# Fitting a minibinder to an algal profilin

How can a small helical protein cover greasy side chains without stranding the polar groups among them? That is the problem posed by this site on profilin, an actin-binding protein, from *Tetradesmus obliquus*. Its strands, loops and a neighbouring helix mix hydrocarbon with hydroxyls, histidines and charges.

Target sequence: MVAGWSHTFSGLQERGLITGFAYITANGVSQPVTGPFVNECASGAASPQLQGIVAAAAAPEAPTSFDLWGTKLITLHHGNSCFMAVPTRSTGGGSNDGIVAVKAPNGVLLASFNKPTLPTIALTAVQEAAAAAFKRKRSPGDEGER

Starting binder, 86 residues: MSEEELKELEKEFIIYTMNRVFFGNANEEDREEVEKIYEEAKELLSEEDGLEKFKEIMRKYKIDKYSDEDVDDIAEYLFERIKEYQ

This is the structural model for those sequences.
């Protein structure tokens, strides 16, 4: 069975807007896992660093910096249901990826990005993709009450 | 997206980031003040110690949740982005 989120995020990756993705739920790491997330999920579970990012995506406060992929990342955006960070000392042309995390109904969707994708473009694209992936069913608001 | 649209998008994101570091939220009331500091940063690009001066500015105005180390890293990131998108 092909999950709608994986089809959507594979499309973003094929277009070059993101470099990899993962979906972490209460049941663990969902397949597929691509790009820089493969090693972070190699044991079948998200690394401690990645677990911290999953928690931050839903939290009212997020760390101003953290380690991932052997680099320090700095948080540039933390919203109610999303989170975005970029690597330190990036020249914009290096191999260091940034990350977007977006809260989904059953977990957190993660995407990595690098040049030439600007951080704000990655953030927007991932948010829109996550929203599209989980709106296949009628929303609770369709009933006409609050 | 055109090259000019990308430069404007990046400028807006830099100002947004500075606004959050200085005031905790990006809001229009503080935009003019933040933009003055953005323009000052552009002038610092040509100075030999411009990055260190920019770090000093960022440390001076940051809100308490940011450590000096994290603000220095943010400043270094922003300074390079400002340089790249001139």
């Amino acid at each position: 069975m092909v999950a709608g989120w994986s089809h959507t995020f594979s499309g973003l990756q094929e277009r070059g807007l993101i470099t990899g993705f993962a979906y972490i739920t209460a049941n663990g790491v969902s397949q597929p896992v691509t790009g820089p997330f493969v090693n972070e999920c190699a044991s079948g579970a998200a690394s401690p660093q990645l677990q911290g990012i999953v928690a931050a995506a839903a939290a009212p406060e997020a760390p101003t910096s953290f380690d991932l992929w052997g680099t320090k990342l700095i948080t540039l955006h933390h919203g109610n249901s999303c989170f975005m960070a970029v690597p330190t000392r990036s020249t914009g042309g290096g191999s260091n990826d940034g990350i977007v995390a977006v809260k989904a109904p059953n977990g957190v969707l993660l995407a990595s990005f690098n040049k030439p994708t600007l951080p704000t473009i990655a953030l927007t694209a991932v948010q829109e993709a996550a929203a599209a992936a989980f709106k296949r069913k009628r929303s609770p608001g369709d009933e006409g009450e609050r | 997206m055109s090259e000019e649209e990308l430069k404007e998008l990046e400028k807006e994101f830099i100002i947004y980031t500075m606004n959050r570091v200085f005031f905790g939220n990006a809001n229009e009331e503080d935009r003019e003040e933040v933009e003055k500091i953005y323009e000052e940063a552009k002038e610092l690009l040509s100075e030999e110690d411009g990055l260190e001066k920019f770090k000093e500015i960022m440390r001076k105005y940051k809100i308490d949740k940011y450590s000096d180390e994290d603000v220095d890293d943010i400043a270094e990131y922003l300074f390079e982005r400002i340089k790249e998108y001139q």

All structures and binding effects described here are computed predictions, and none has been measured. Each variant is made from and compared with the incumbent, the best design so far. Substitutions always belong to the binder, and target residues are identified as such.

## Helices 1 and 4 against the target's strands

What does R20Q/E80F do, given that R20 in helix 1 only grazes target L76 and H78, and E80 in helix 4 has no lasting contact?

The ranking is essentially unchanged, so the starting design stays. Q20 hydrogen-bonds to the backbone of target H78, and binder T17 engages target L76, while F80 finds no partner. Extra hydrogen bonds may merely repay the cost of displacing water.

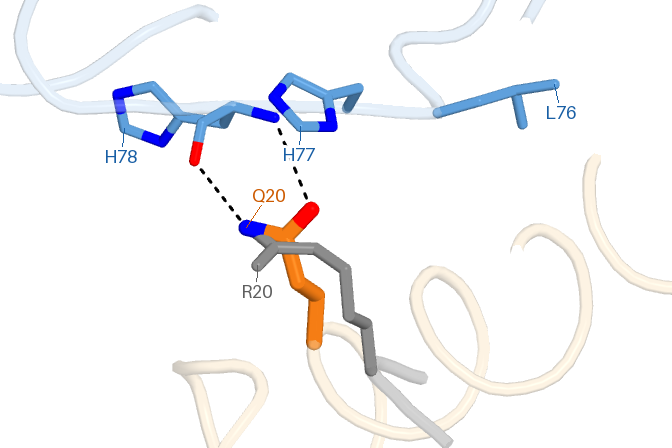
R20Q beside target L76, H77 and H78, with the old side chain gray, the new one orange and target residues blue. In every panel, a dashed line is a polar contact in that particular model; the discussion ignores those that don't recur across predictions.

Binder D70 hydrogen-bonds to target T64 and S65 and pairs with target K72, while binder Y77 covers target I74, L76 and V86. How does D70L/Y77F fare?

It ranks far worse. L70 rests against target T64 and I74 but cannot make aspartate's polar bonds, and F77 loses target I74. The broken polar network is the likelier cause, though the two substitutions are not separated.

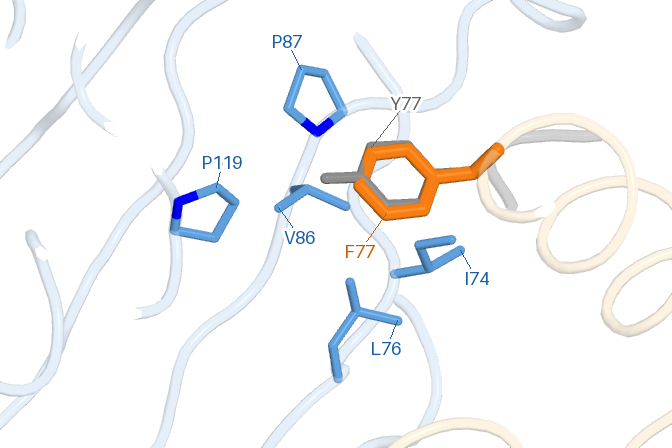
Y77F among target I74, L76 and V86.

What follows from D73E/I74L, where D73 forms a salt bridge with target K72 and touches target T88, and binder I74 meets the target's own I74?

The modelled interaction gets weaker. E73 keeps the salt bridge and L74 moves to target L76, but other contacts disappear, including binder D70's hydrogen bond to target T64. Even conservative changes of length and branching seem able to unsettle neighbours.

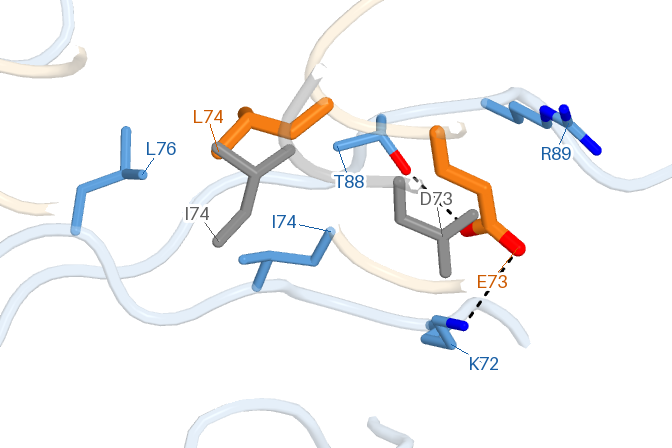
D73E/I74L with target K72, I74, L76, T88 and R89.

Binder Y16 lies against target H77 and hydrogen-bonds to it, whereas binder E84 has no steady partner. What comes of Y16A/E84D?

The variant ranks about level and is not kept. Neither new residue holds a contact, but binder R20 now bonds to target H77 and binder T17 leans on target L76, which may compensate for the missing ring.

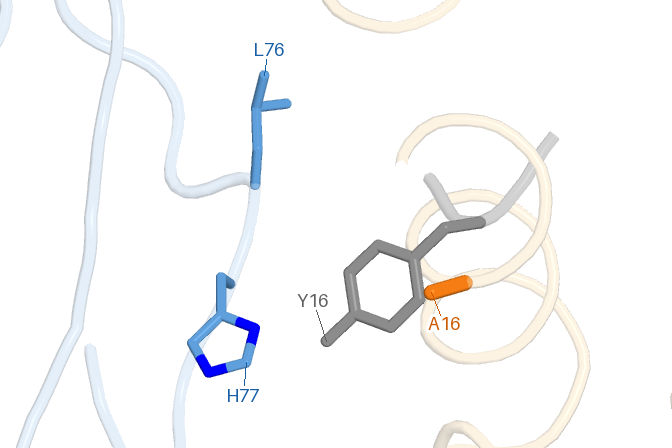
Y16A near target L76 and H77.

## The flanks and centre of the hydrophobic patch

How does L9V/E80A compare, when L9 rests on target I121 and E80 makes no regular contact?

It makes little difference, and the incumbent stands. The shorter V9 only brushes target L118, T120 and I121, and A80 remains unengaged. Close packing at position 9 appears dispensable in this setting.

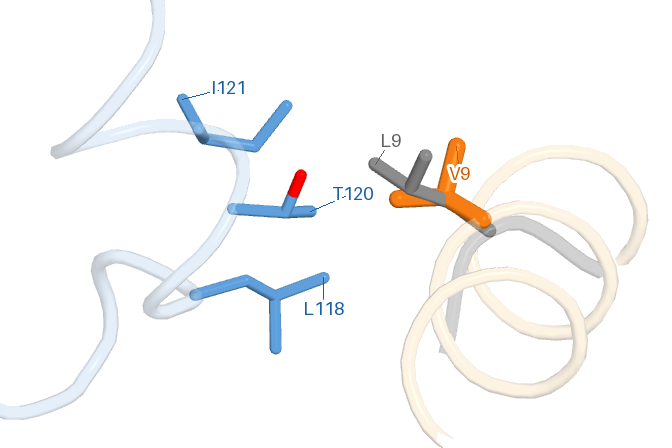
L9V beside target L118, T120 and I121.

Binder F13 sits on target L76, M84 and T120, and binder Y85 on target L118. Binder R20 skims target L76 and H78, as binder E69 does target K72. What happens with F13V/R20V/E69Y/Y85R?

The design ranks far worse. It has no reliable predicted placement, so new contacts cannot be read. Valine may be too short to replace the ring at position 13, but any of the four substitutions could contribute.

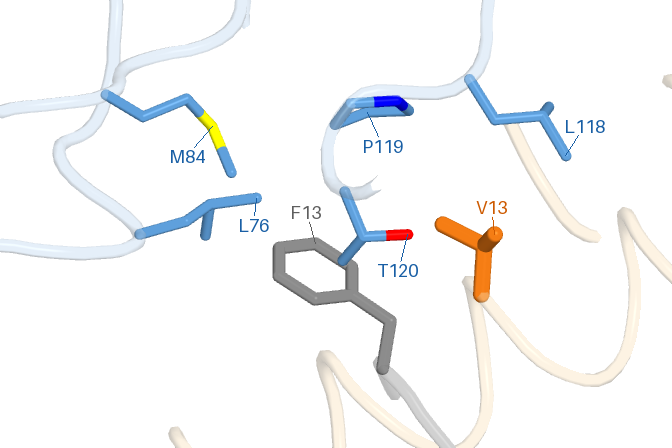
F13V with target L76, M84 and T120.

And R20E/K65N, which replaces an arginine lightly touching target L76 and H78 and a loop lysine lying against target T64?

This one ranks worse. E20 has no stable contact, and N65 scarcely reaches target T64. Reduced packing or the shift toward negative charge could be responsible, although R20Q/E80F suggests that a positive charge at position 20 is not itself required.

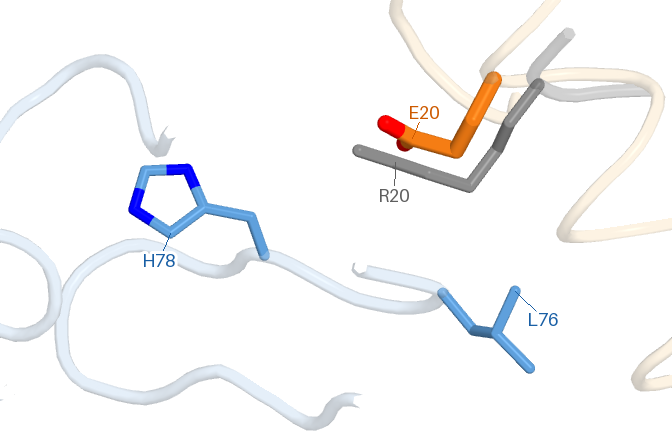
R20E near target L76 and H78.

Between them, binder I74 and Y77 cover target I74, L76 and V86. What is the effect of I74D/Y77K?

The modelled interaction gets much weaker, and no dependable arrangement of the complex emerges. Both charges would face hydrocarbon, which probably offers too little in return for stripping away their water.

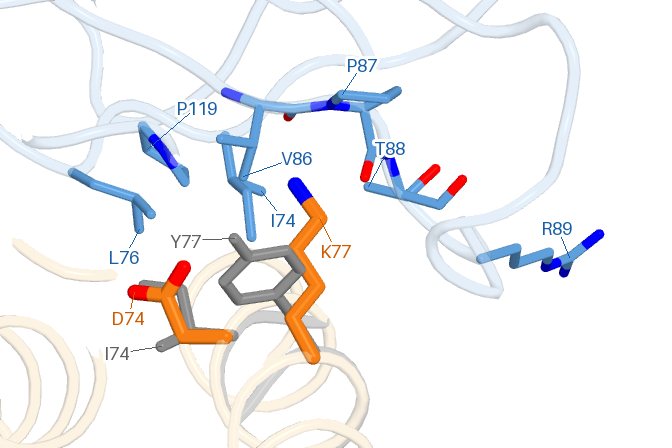
I74D/Y77K, laid onto the earlier design's pose, with target I74, L76, V86 and T88.

## Around the target's helix and nearby loops

Where does L6K/E80D land, given that L6 just reaches target L118 and I121 and E80 has no fixed partner?

It ranks better and becomes the incumbent, carrying both substitutions forward. K6 settles against target L118, while D80 stays free. Elsewhere, binder M1 meets target I121 and binder R20 bonds to the backbone of target H78. Lysine may suit this edge by packing with its carbon chain while keeping its charge in water, though D80 could share the credit.

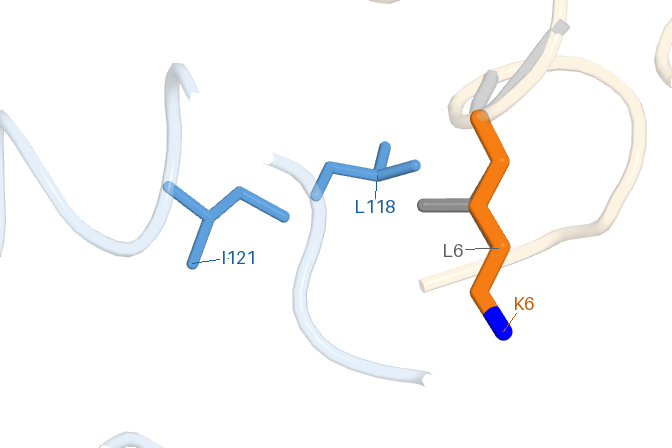
L6K beside target L118 and I121.

Binder E10 brushes target L118 and P119, a helical turn from where binder F13 meets target L76, M84 and T120. What does E10P/F13R bring?

The result ranks far worse, and the binder cannot be placed with confidence. Proline tends to disrupt helices, and arginine would bring charge to a largely nonpolar surface. Either might explain the loss.

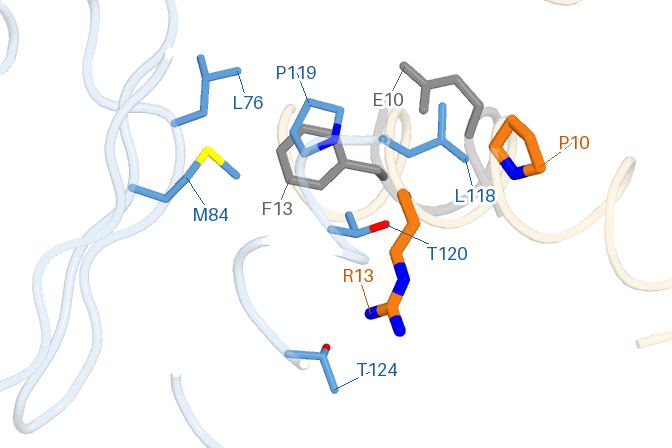
E10P/F13R, laid onto the earlier design's pose, with target L76, M84, L118, P119 and T120.

What about T17I/E69L/D73E/R81Y? Beforehand, T17 grazes target L76, E69 grazes target K72, D73 pairs with that lysine and touches target T88, and R81 lies near the like charge of target K115.

The predicted interaction weakens sharply, leaving no trustworthy structure to explain why. D73E has now appeared in two losing variants, which casts suspicion on it without isolating it.

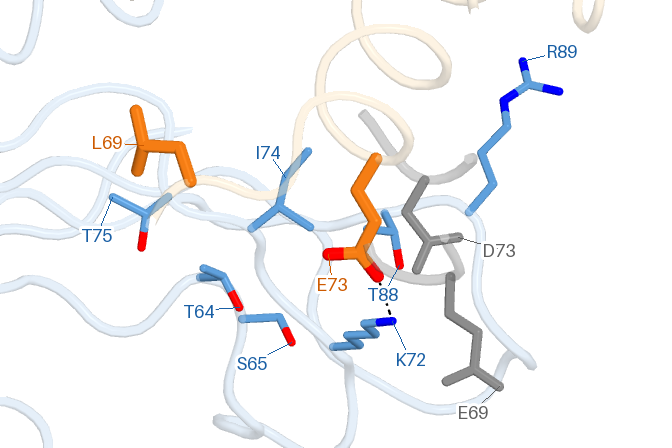
E69L/D73E with target T64, S65, K72, T88 and R89.

Binder K6 lies on target L118, and binder Y16 and R20 hydrogen-bond to target H77 and the H78 backbone, respectively. Binder E69 hardly reaches target K72. How does K6H/Y16E/R20L/E69Q turn out?

It ranks far below the incumbent. H6 and Q69 keep similar contacts, and E16 still bonds to target H77 but no longer lies against it. L20 loses the backbone bond, and binder Y77 leaves target I74. Together these losses may outweigh a new salt bridge from binder D80 to target R89.

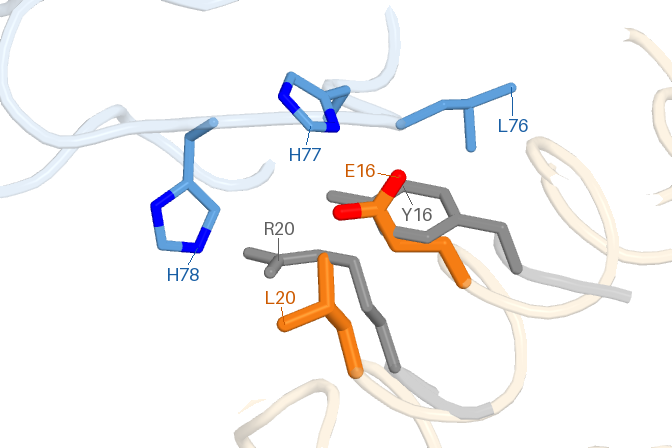
Y16E/R20L beside target L76, H77 and H78.

## The face and edge of the target's sheet

What does K60E/Y77V do, with K60 in helix 3 making no steady contact and Y77 spanning target I74, L76 and V86?

The modelled interaction gets weaker. E60 is also unengaged, and V77 reaches only target I74. Binder R20 loses its backbone bond, while binder R81 and E84 gain contacts with target P119 and K115, respectively. Valine probably covers too little of the sheet.

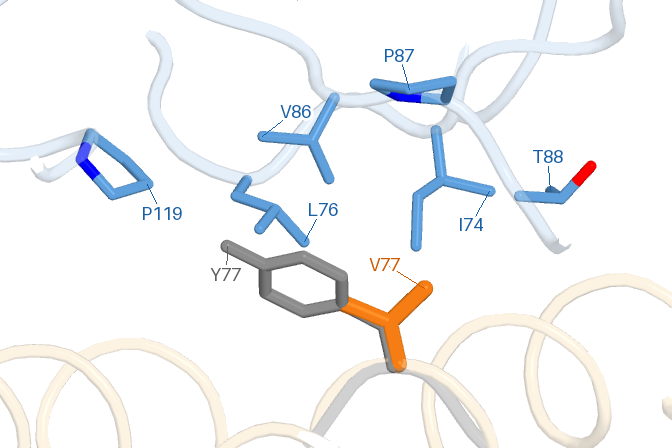
Y77V over target I74, L76 and V86.

In the incumbent, K65 touches target T64 and forms a salt bridge with target E61, while Y77 covers the same three sheet residues. How does K65H/Y77I fare?

It ranks worse. H65 keeps target T64 but loses the salt bridge, and I77 reaches target I74 and V86 but not L76. Either loss could matter, and the pattern suggests that a branched aliphatic side chain lacks tyrosine's reach.

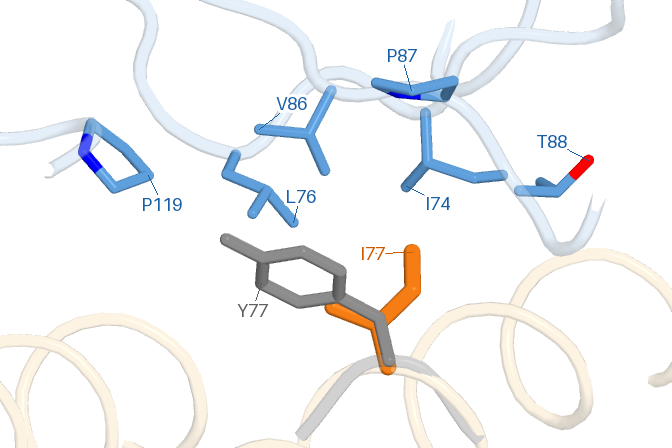
Y77I over target I74, L76 and V86.

Binder T17 makes only glancing contact with target L76, and binder I74 rests on target I74. What happens with T17V/I74Y?

The modelled interaction gets stronger, and both substitutions pass into the new incumbent. V17 sits against target L76. Y74 contacts target I74, T75 and L76 and hydrogen-bonds to the backbones of target T64 and T75. Tyrosine plausibly suits this boundary by offering a ring to the side chains and a hydroxyl to the backbone, while valine replaces threonine's hydroxyl with a methyl beside the leucine.

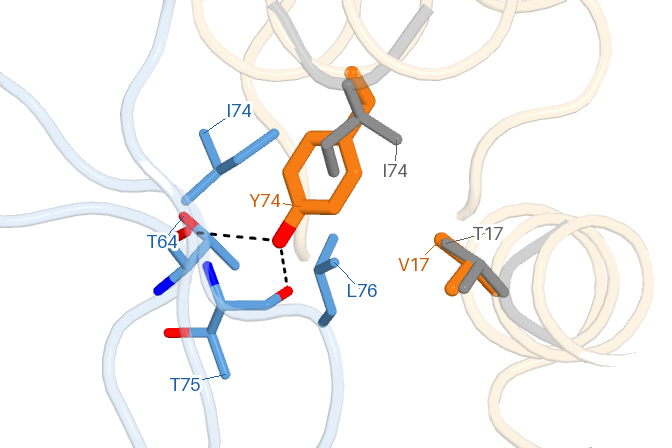
T17V/I74Y with target T64, I74, T75 and L76.

With K6 on target L118, and Y74 lying on the sheet and bonded to the backbones of target T64 and T75, what does K6L/Y74L do?

The variant ranks worse and is dropped. The binder shifts, leaving L74 against target T88 and L6 just grazing target P116, while binder M1 and L9 lose target I121. Losing tyrosine's hydrogen bonds may let the binder slide, although position 6 changes too.

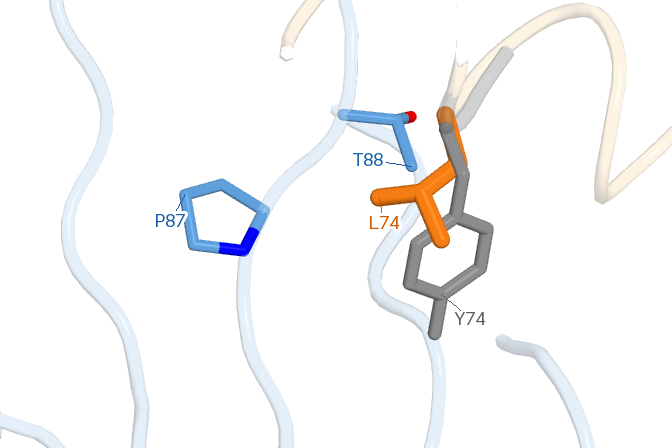
Y74L near target P87 and T88, with the old binder laid onto the new pose.

What comes of K7R/F13L/D30K/E47Y, where F13 touches target L76, M84 and T120 and the other three have no lasting contacts?

It ranks better, and all four substitutions are kept. L13 lies against target P119, while R7, K30 and Y47 remain unengaged. Binder L9 gains target T120 and binder E10 gains target L118, though binder Y74 loses target L76. Leucine may let helix 1 settle toward the target's helix, but effects from the other three cannot be excluded.

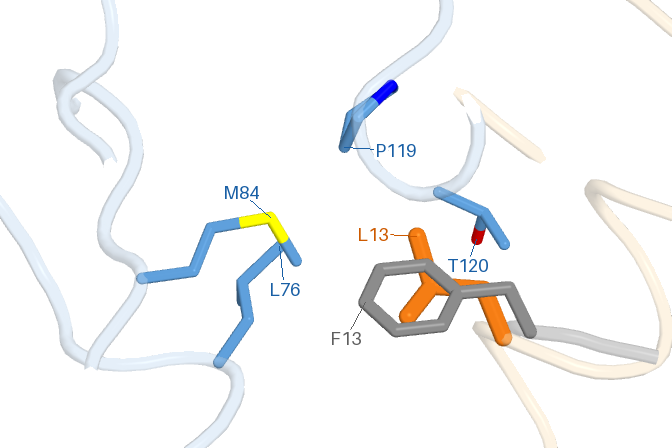
F13L among target L76, M84, P119 and T120.

## The whole interface

The best design is L6K/K7R/F13L/T17V/D30K/E47Y/I74Y/E80D. It ranks far better than the start, and its interface is predicted with confidence.

Final sequence: MSEEEKRELEKELIIYVMNRVFFGNANEEKREEVEKIYEEAKELLSYEDGLEKFKEIMRKYKIDKYSDEDVDDYAEYLFDRIKEYQ

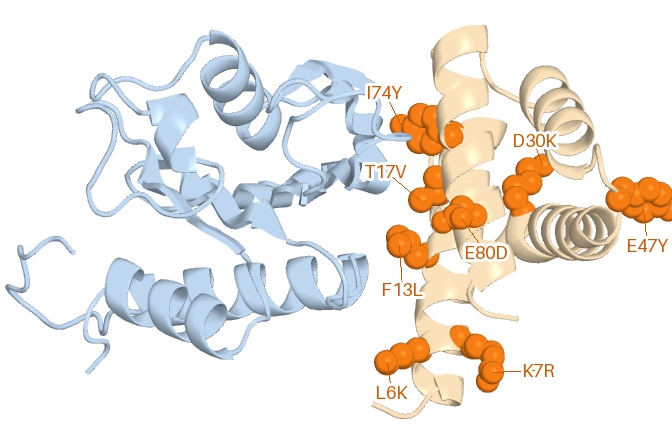
The final complex, with the target pale blue, the binder pale orange and side chains that differ from the start as orange spheres.

What does this target want from a binder? On helix 4, the predictions favor tyrosine at 77 to cover target I74, L76 and V86, and tyrosine at 74 to combine packing with backbone hydrogen bonds. Beside these, they favor aspartates at 70 and 73 around target K72, with loop lysine 65 pairing with target E61.

On helix 1, they favor lysine at 6 against target L118, leucine at 13 against target P119 and valine at 17 against target L76. Binder positions 9, 16 and 80 appear more forgiving.

They disfavor charges at 13, 74 or 77, smaller side chains at 77, leucine at 70 or 74, glutamate at 73 and proline within helix 1. Since every variant combines substitutions, each of these single-position preferences remains an inference.